# Designing a minibinder against FabZ

The target is 3-hydroxyacyl-[acyl-carrier-protein] dehydratase FabZ from Pseudomonadota.

Target sequence: MSVMETREIKQYIPHRYPFLLVDRVIAMEKHKSLIAIKNITANEPFFMGHFPVRPIMPGVLIIESLAQSAGILIVKSLNLPEYHKEIYFFAGVDNARFKRIVEPGDQLVLEIKVLKSGRLWKFEGEAKVEGKLACRAEFITIKDK

Starting binder: SRELRRKFFSIIFGLGGLPPEVRDSILSPLSSPPGRAMFERFRDLLIDLRENDPETFQAFLDFFSPEDAEVIREVVKEN

Modelled complex:
């Protein structure tokens, strides 16, 4: 049940390999919430350095996946056109908790909930693997100009 | 200053709970020319918010602890 596939995601956010960290959007309610997925494979470039002896997804990149998912929700909520040029700064993270390692073979389910919108957006994000919490954080974005 | 810029990025990226060597590895690349440019652009955004959209500026500050908000206020104050 896919709302947006990778091709469509690339039309609405500027992120590209190796920093495009959302594969599909599977549910969305504009202005309220979004659920996306990222499949974590043995071929992810960040495993080259983190860590040579054991592949573990860096926590900051889990947060980045949540932020990209929130970016999609912003763009679709505001009905911005394909290939828009608006810039939203990732402006802060709070209450970040990392509960489980994420490793090759895992599918991240990225759940985004809007807490506040405007020029500043505030989100609660949860990343889960097999229904169990891997990461939870609150974060904000601010529109540039 | 370089020290204030590092504190700012540490606050924005939520690095306060990390071991010092891990935090430094994330922050060190941000001392580069691209990192300084990003800092200046973000600072200019915050100055604009303070002057022209004080409600959004206050909402931004309210996201952080009082201690961290004070660092942010120092960032938008010209030296």
């Amino acid at each position: 049940m896919s709302v947006m596939e990778t091709r469509e995601i690339k039309q609405y956010i500027p992120h590209r390999y190796p920093f495009l960290l959302v594969d599909r959007v599977i549910a969305m309610e504009k202005h309220k919430s979004l659920i996306a997925i990222k499949n974590i494979t043995a071929n992810e470039p960040f495993f080259m350095g983190h860590f040579p002896v054991r592949p573990i997804m860096p926590g900051v990149l889990i947060i980045e996946s949540l932020a990209q998912s929130a970016g999609i929700l912003i763009v679709k909520s505001l009905n911005l056109p394909e290939y828009h040029k608006e810039i939203y700064f990732f402006a802060g993270v709070d209450n970040a908790r990392f509960k489980r390692i994420v490793e090759p073979g895992d599918q991240l389910v990225l759940e985004i909930k809007v807490l506040k919108s405007g020029r500043l957006w505030k989100f609660e994000g949860e990343a889960k693997v097999e229904g169990k919490l891997a990461c939870r954080a609150e974060f904000i974005t601010i529109k540039d100009k | 200053s370089r020290e204030l810029r590092r504190k700012f990025f540490s606050i924005i990226f939520g690095l306060g709970g990390l071991p010092p060597e891990v935090r430094d590895s994330i922050l060190s690349p941000l001392s580069s020319p691209p990192g300084r440019a990003m800092f200046e652009r973000f600072r200019d955004l915050l100055i604009d918010l303070r002057e022209n959209d004080p409600e959004t500026f206050q909402a931004f500050l309210d996201f952080f602890s009082p201690e961290d908000a004070e660092v942010i206020r120092e960032v938008v104050k010209e030296n």

Every structure and change in binding described here is a computer prediction, not an experimental observation.

## Round 1

Do L45Q, D53A and F60Y together make the starting design a better binder?

Result: No, a far worse one is predicted, so the starting design remains the incumbent, the best so far.

The binder's L45, in helix 3, rests against target F89 and I142. Its F60, in helix 4, touches target A91, L120, I140 and I142, while loop residue D53 only grazes target R119. The variant cannot be placed reliably on the target. Adding an amide and a hydroxyl to this greasy patch may be costly, since buried polar groups need partners.

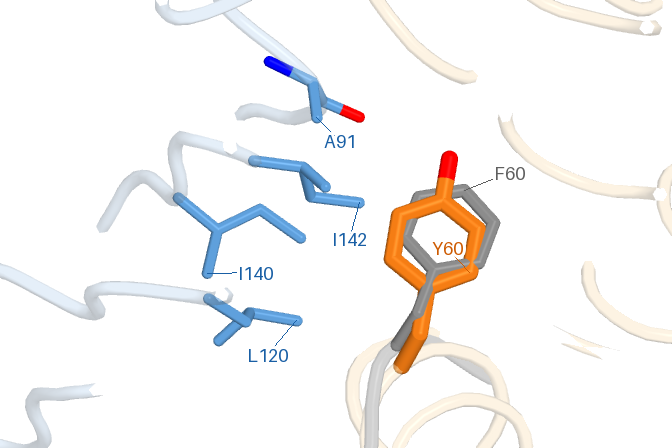
F60Y near target A91, L120, I140 and I142, with the variant laid onto the earlier pose, the old side chain gray, the new one orange and target residues blue. These views use one predicted model apiece and draw its polar contacts as dashes; a bond that most other predictions lack is treated as absent in the text.

## Round 2

Is the version with L45D, F63Y and F64L a better binder than the incumbent?

Result: No, it is predicted to be much poorer.

The binder's F63, in helix 4, lies across two target strands, touching G92, V93, D94, K122, E138, F139 and I140. Its loop neighbor F64 covers target G92 and I140. The variant's position is too uncertain to reveal new contacts. A charge at binder position 45, against target F89 and I142, is a plausible liability, but any of the substitutions could contribute.

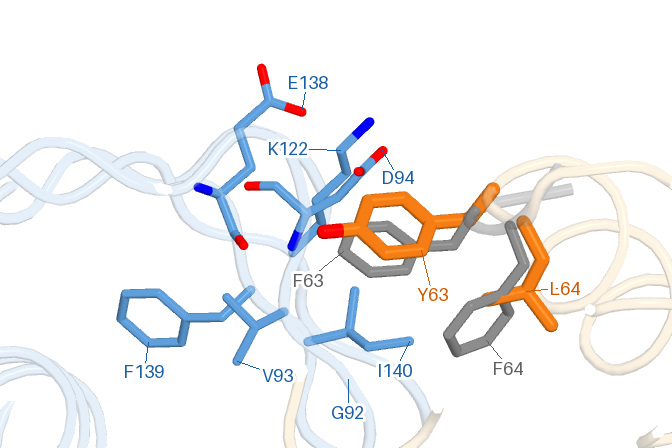
F63Y and F64L near target G92, V93, D94 and I140, with the variant laid onto the earlier pose.

## Round 3

Which way does affinity move with D48S and F63Y?

Result: Sharply downward, in the prediction.

The binder's D48, in helix 3, forms a salt bridge with R119 on a target loop. Serine has no charge to sustain that pairing, and tyrosine adds a hydroxyl to the closely surrounded ring at binder position 63. Either might explain why no dependable complex emerges.

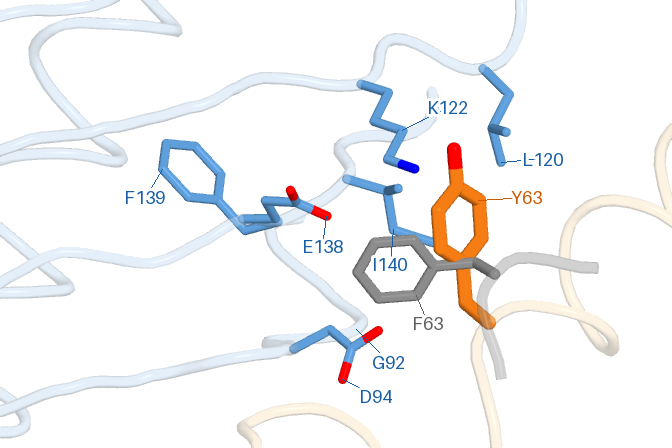
F63Y near target G92, D94, K122 and I140.

## Round 4

Are D48E and F63A harmful or helpful to the complex?

Result: Very harmful, according to the model.

Glutamate keeps the negative charge facing target R119, whereas alanine removes the whole ring that covers target G92 and its surroundings. The missing ring seems the likelier problem, though the variant has no trustworthy binding arrangement in which to check.

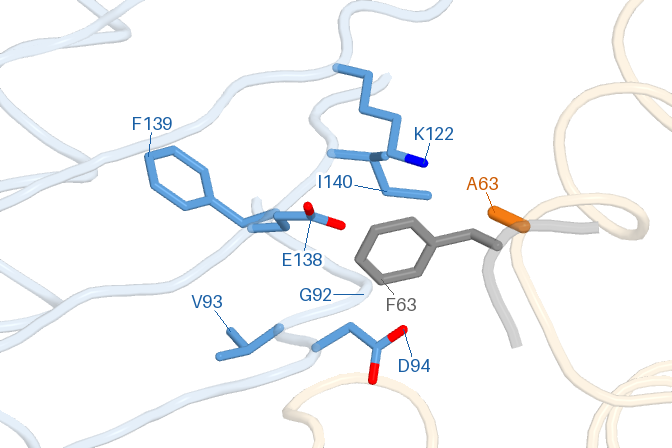
F63A near target G92, V93, D94 and I140.

## Round 5

Do F42G and F63Y strengthen, weaken or preserve binding?

Result: They weaken it greatly, by this estimate.

The binder's F42, in helix 3, sits against target A91. Glycine removes that side chain and tends to destabilize helices. The model cannot settle on a placement, and the effect of F42G cannot be separated from that of the added hydroxyl at position 63.

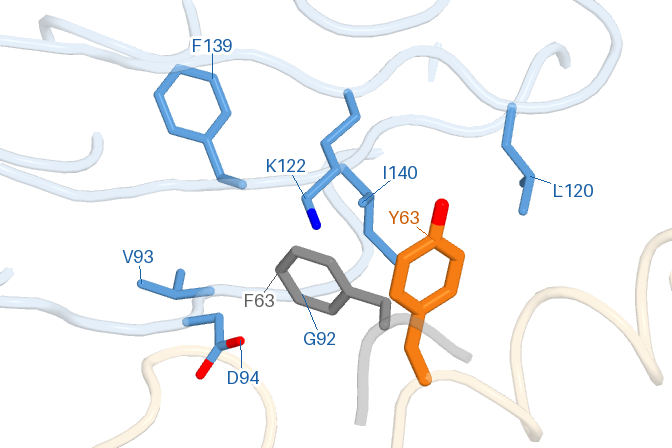
F63Y near target G92, V93, D94 and F139.

## Round 6

How would you rate F13L, L49F and F63Y as changes to binding?

Result: Strongly harmful, the prediction suggests.

The binder's F13, in helix 1, meets target F90, and its L49, in helix 3, touches target R119 and I142. The substitutions shrink the first side chain and enlarge the second, and the docking becomes uncertain. F63Y has now failed in several combinations, which casts suspicion on it without isolating it.

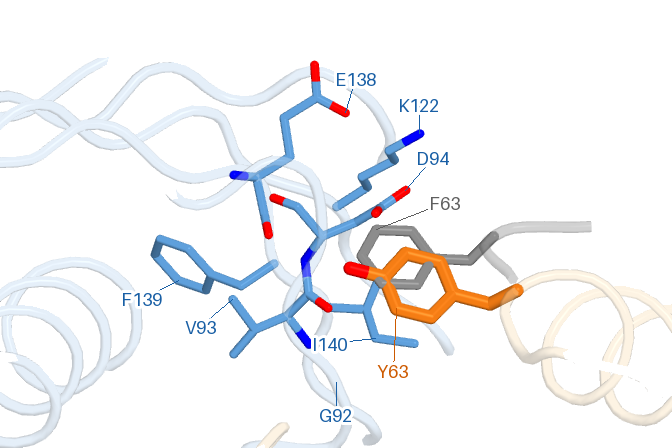
F63Y near target G92, K122, E138 and I140.

## Round 7

Do V22E and D48E make this a better binder?

Result: Yes, the model predicts so. Both are carried forward in the new incumbent.

Binder position 22, in helix 2, has no lasting target contact as either valine or glutamate. The binder's E48 keeps the salt bridge to target R119. Its longer side chain may reach the arginine more comfortably, and glutamate generally suits helices better than aspartate. Still, the contacts at these positions are unchanged and do not explain the gain or assign the credit.

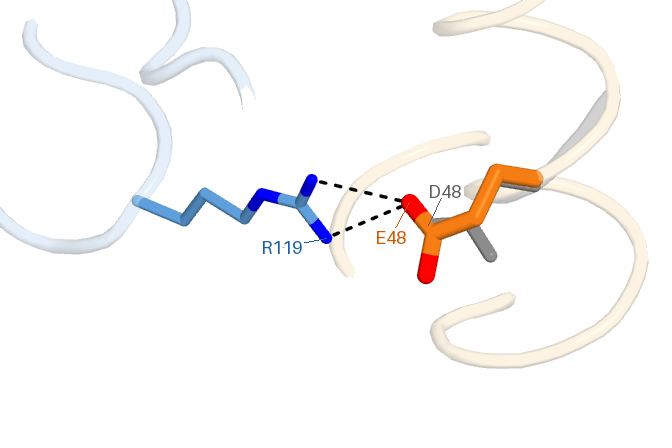
D48E beside target R119.

## Round 8

Is the version with R6D, M38E and F60L a better binder than the incumbent?

Result: No, it is expected to be poorer.

Binder position 6, in helix 1, stays clear of the target, while the new E38, in helix 3, just brushes target F89. The incumbent's F60 touches target A91, I140 and I142, but leucine reaches only I142. The salt bridge from binder R41 to target D144 also disappears, as does the contact between binder F64 and target I140. Thinner packing, the added negative charge or both could be responsible.

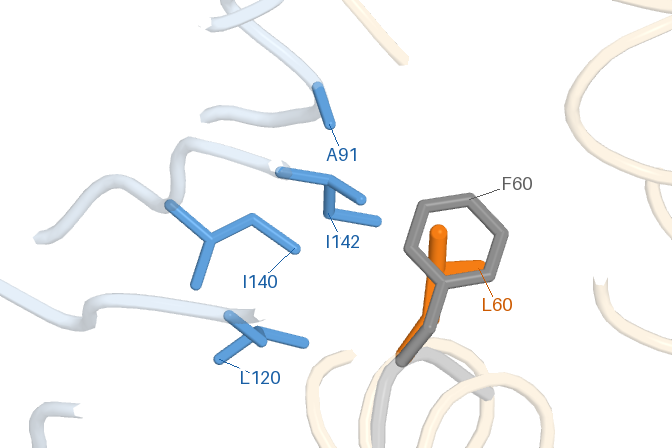
F60L near target A91, L120, I140 and I142.

## Round 9

Which way does affinity move with L18A, M38E and L49V?

Result: The computed affinity falls steeply.

Neither the binder's loop residue L18 nor its M38 touches the target consistently, though they might support the fold. Valine at position 49 is shorter than leucine and may fall short of target R119 and I142. With no credible placement for the variant, this remains a guess.

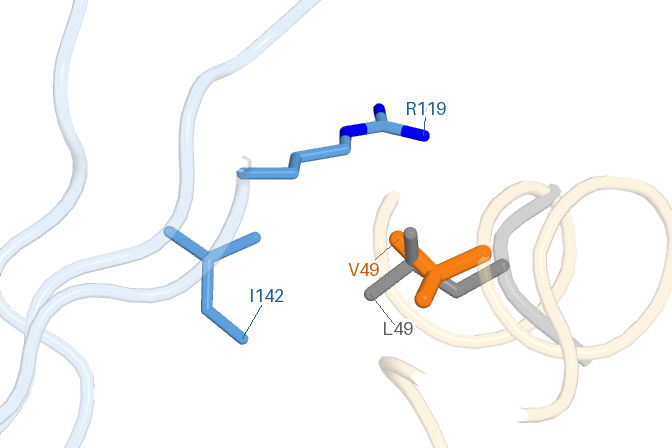
L49V near target R119 and I142.

## Round 10

Are I12D and L45Y harmful or helpful to the complex?

Result: Severely harmful, as modelled.

The binder's I12, in helix 1, leans on target A91, and its backbone forms a hydrogen bond with that of target V93. Aspartate brings a charge to this nonpolar contact, while tyrosine at binder position 45 may crowd target F89 and I142. No convincing complex is found.

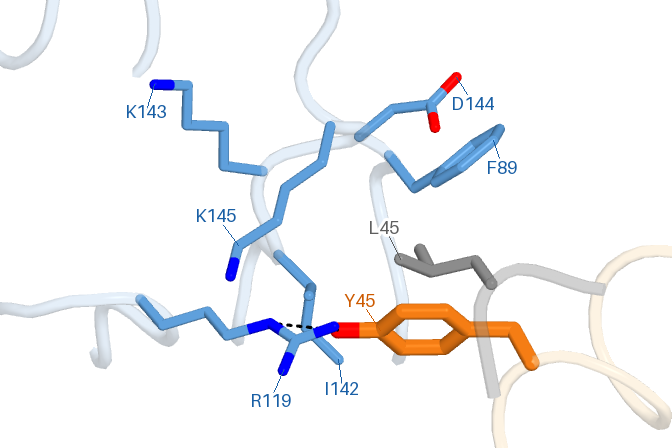
L45Y near target F89, R119, I142 and D144.

## Round 11

Do I12V and F63A strengthen, weaken or preserve binding?

Result: They weaken it, by this estimate.

Valine trims a carbon from the binder's contact with target A91, and alanine again strips away the ring over target G92. Both reduce the nonpolar surface available for burial, which may be why the binder's location becomes uncertain.

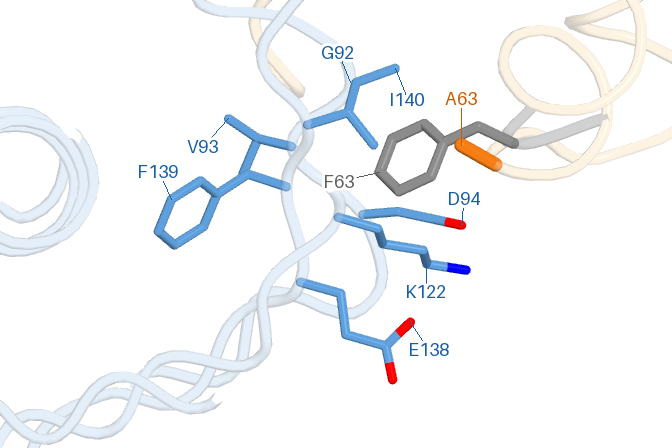
F63A near target G92, V93, F139 and I140.

## Round 12

How would you rate I12A, F13V and F63Y?

Result: Most likely very harmful, going by the prediction.

The first two shrink the helix 1 side chains that meet target A91 and F90, and the binder no longer docks in a well-defined way. Lost packing is a reasonable explanation, but F63Y has accompanied large losses without these partners.

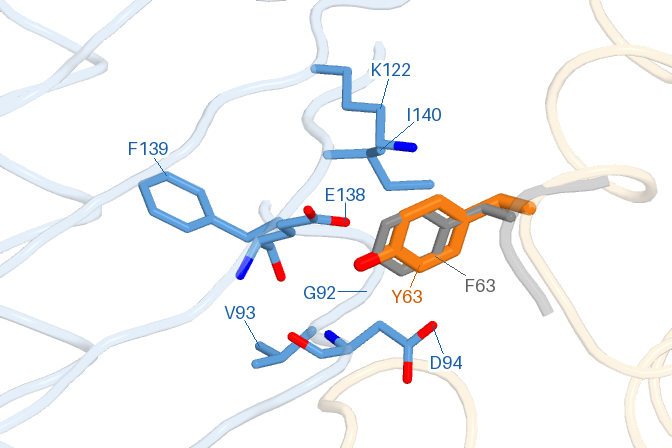
F63Y near target G92, D94, E138 and F139.

## Round 13

Do I12G and F63W make this a better binder?

Result: No, the model expects a far worse one.

Glycine removes the binder's side chain against target A91 and may loosen helix 1. Tryptophan puts a larger ring over target G92, and the resulting arrangement is unreliable. Smaller, larger and more polar replacements for F63 have all fared badly, suggesting a close fit for phenylalanine, although none is tested alone.

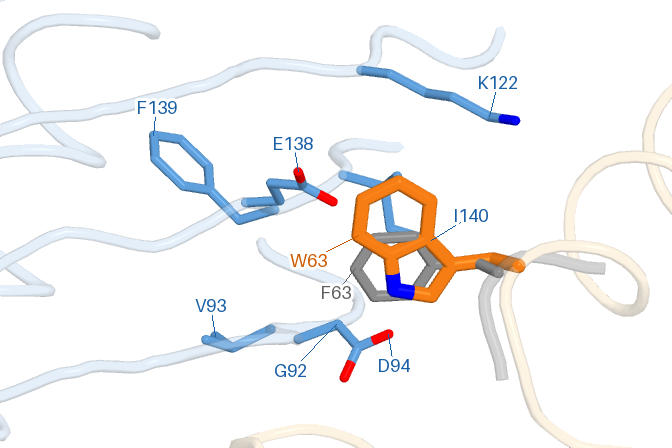
F63W near target G92, V93, K122 and I140.

## Round 14

Is the version with L45I and L49I a better binder than the incumbent?

Result: No, it is computed to be much poorer.

Both binder leucines touch target I142, with L45 also meeting F89 and L49 meeting R119. Isoleucine is the same size and similarly greasy, yet the model finds no secure placement. Its branch lies closer to the backbone, so shape or helix preference probably matters at one or both positions.

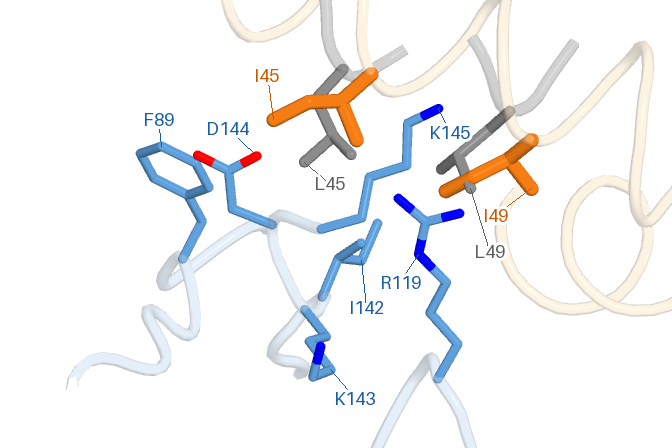
L45I and L49I near target F89, R119 and I142.

## Round 15

Which way does affinity move with E48L and F60L?

Result: Far downward, the model predicts.

Leucine at binder position 48 cannot form the salt bridge with target R119, and leucine at 60 offers less surface to target A91, I140 and I142. The variant's contacts cannot be read with confidence. Together with round 3, the loss suggests that the acid at position 48 matters.

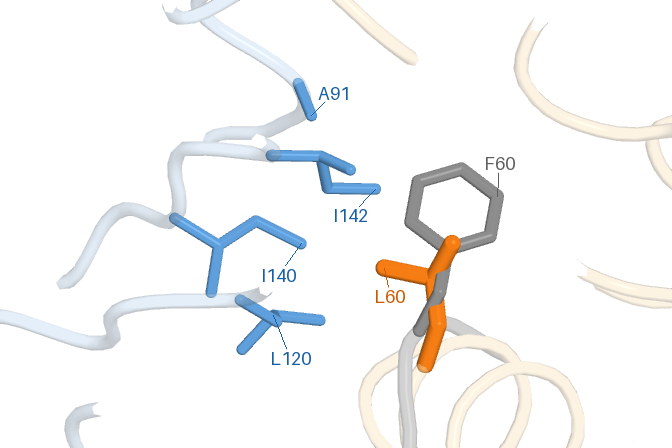
F60L near target A91, L120, I140 and I142, with the variant laid onto the earlier pose.

## Round 16

Are L45M, F60L and F64H harmful or helpful to the complex?

Result: Very helpful, in the prediction. All three join the new incumbent.

The binder's M45 keeps the contacts with target F89 and I142 and also reaches D144, perhaps because its unbranched chain is longer and more flexible. H64 trades packing against target G92 and I140 for a hydrogen bond to the backbone of target A91. L60 again touches only target I142.

Elsewhere, binder I12 gains target F90 but loses its backbone bond to V93. Binder F42 gains target F89, and binder F63 loses target E138. The interface appears to resettle, and no single substitution can claim the gain. Since F60L also appears in two losing rounds, its effect may depend on its neighbors.

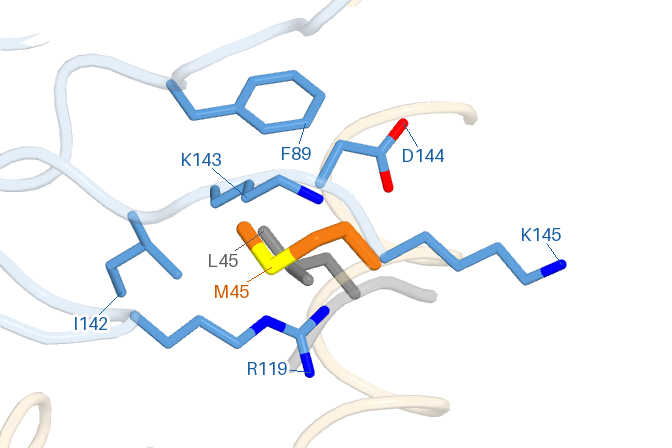
L45M near target F89, I142 and D144.

## Round 17

Do P29R, S32Q and M38E strengthen, weaken or preserve binding?

Result: They weaken it substantially, by this estimate.

None of the original binder residues holds a persistent target contact. The new R29, in helix 2, only skims target G49 and H50, while loop residue Q32 and helix 3 residue E38 make no lasting contact. These contacts do not account for the loss. M38E is in a losing combination each time it appears, so an indirect effect on the binder's fold is possible.

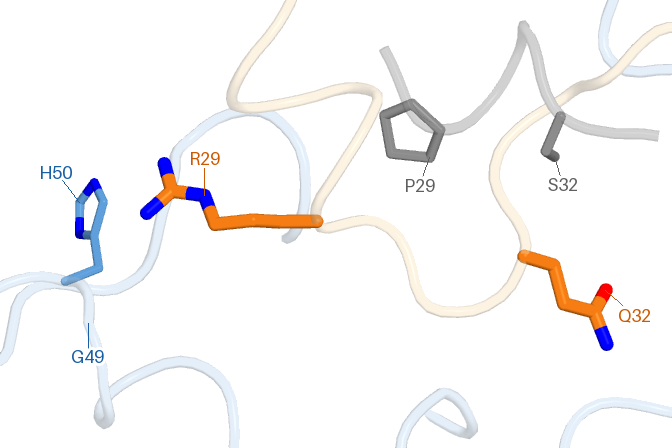
P29R and S32Q with target G49 and H50, the old binder laid onto the new pose.

## Round 18

How would you rate P34A and M45L?

Result: Strongly harmful, by the model's reckoning, so neither is kept.

Binder position 34, in helix 3, makes no regular target contact before or after. Returning position 45 to leucine preserves the contacts with target F89 and I142 but gives up D144. This supports a role for methionine's reach, although removing the proline could also alter the helix.

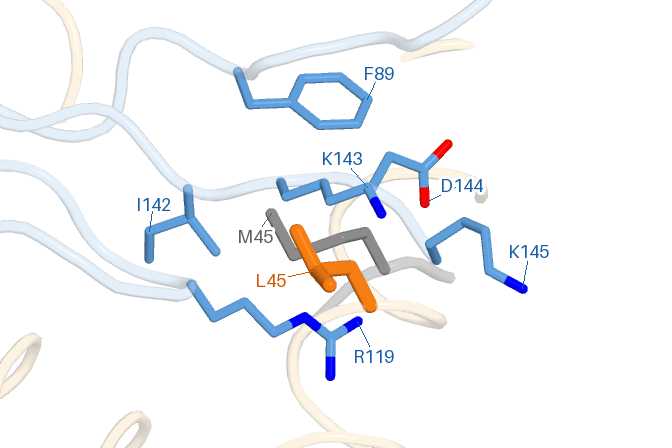
M45L near target F89, I142 and D144.

## What FabZ wants from a binder

The best design overall comes from round 16 and carries V22E, L45M, D48E, F60L and F64H. It is predicted to bind far better than the starting design, with a confidently modelled interface.

Final binder: SRELRRKFFSIIFGLGGLPPEERDSILSPLSSPPGRAMFERFRDMLIELRENDPETFQALLDFHSPEDAEVIREVVKEN

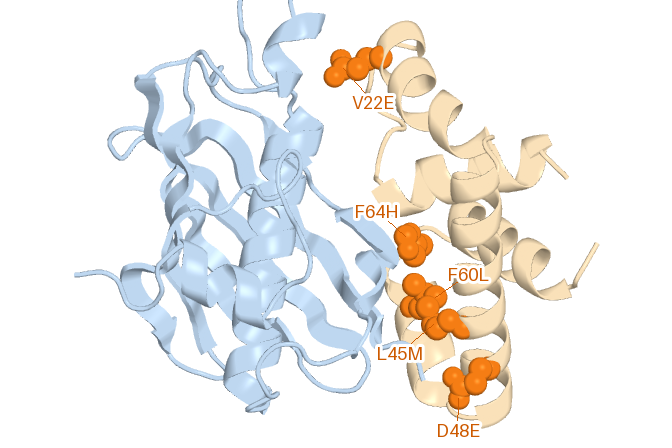
The final complex, with the target pale blue, the binder pale orange and side chains that differ from the start shown as orange spheres.

The predictions favor nonpolar cover for the target strands around F89, F90, A91, G92, I140 and I142. On the binder, that means keeping I12 and F13 against target F90, F42 against F89 and A91, and phenylalanine at 63 over G92 and its neighbors. Binder I26 adds a contact with target V60.

Around target I142, the predictions favor flexible methionine at binder position 45 and leucine at 49. Leucine at 60 succeeds only alongside M45 and H64, whose side chain can supply a hydrogen bond to the target's A91 backbone. Target R119 appears to want acidic partners, and both binder E48 and D53 form salt bridges with it in the final model.

The predictions argue against replacing the binder's F63, shrinking I12 or F13, removing the charge at 48, introducing glutamate at 38, or placing polar, aromatic or beta-branched residues at 45. Aromatic and beta-branched replacements at 49 also fare poorly. Because every round changes several residues, these preferences rest on combinations and remain inferences for any single position.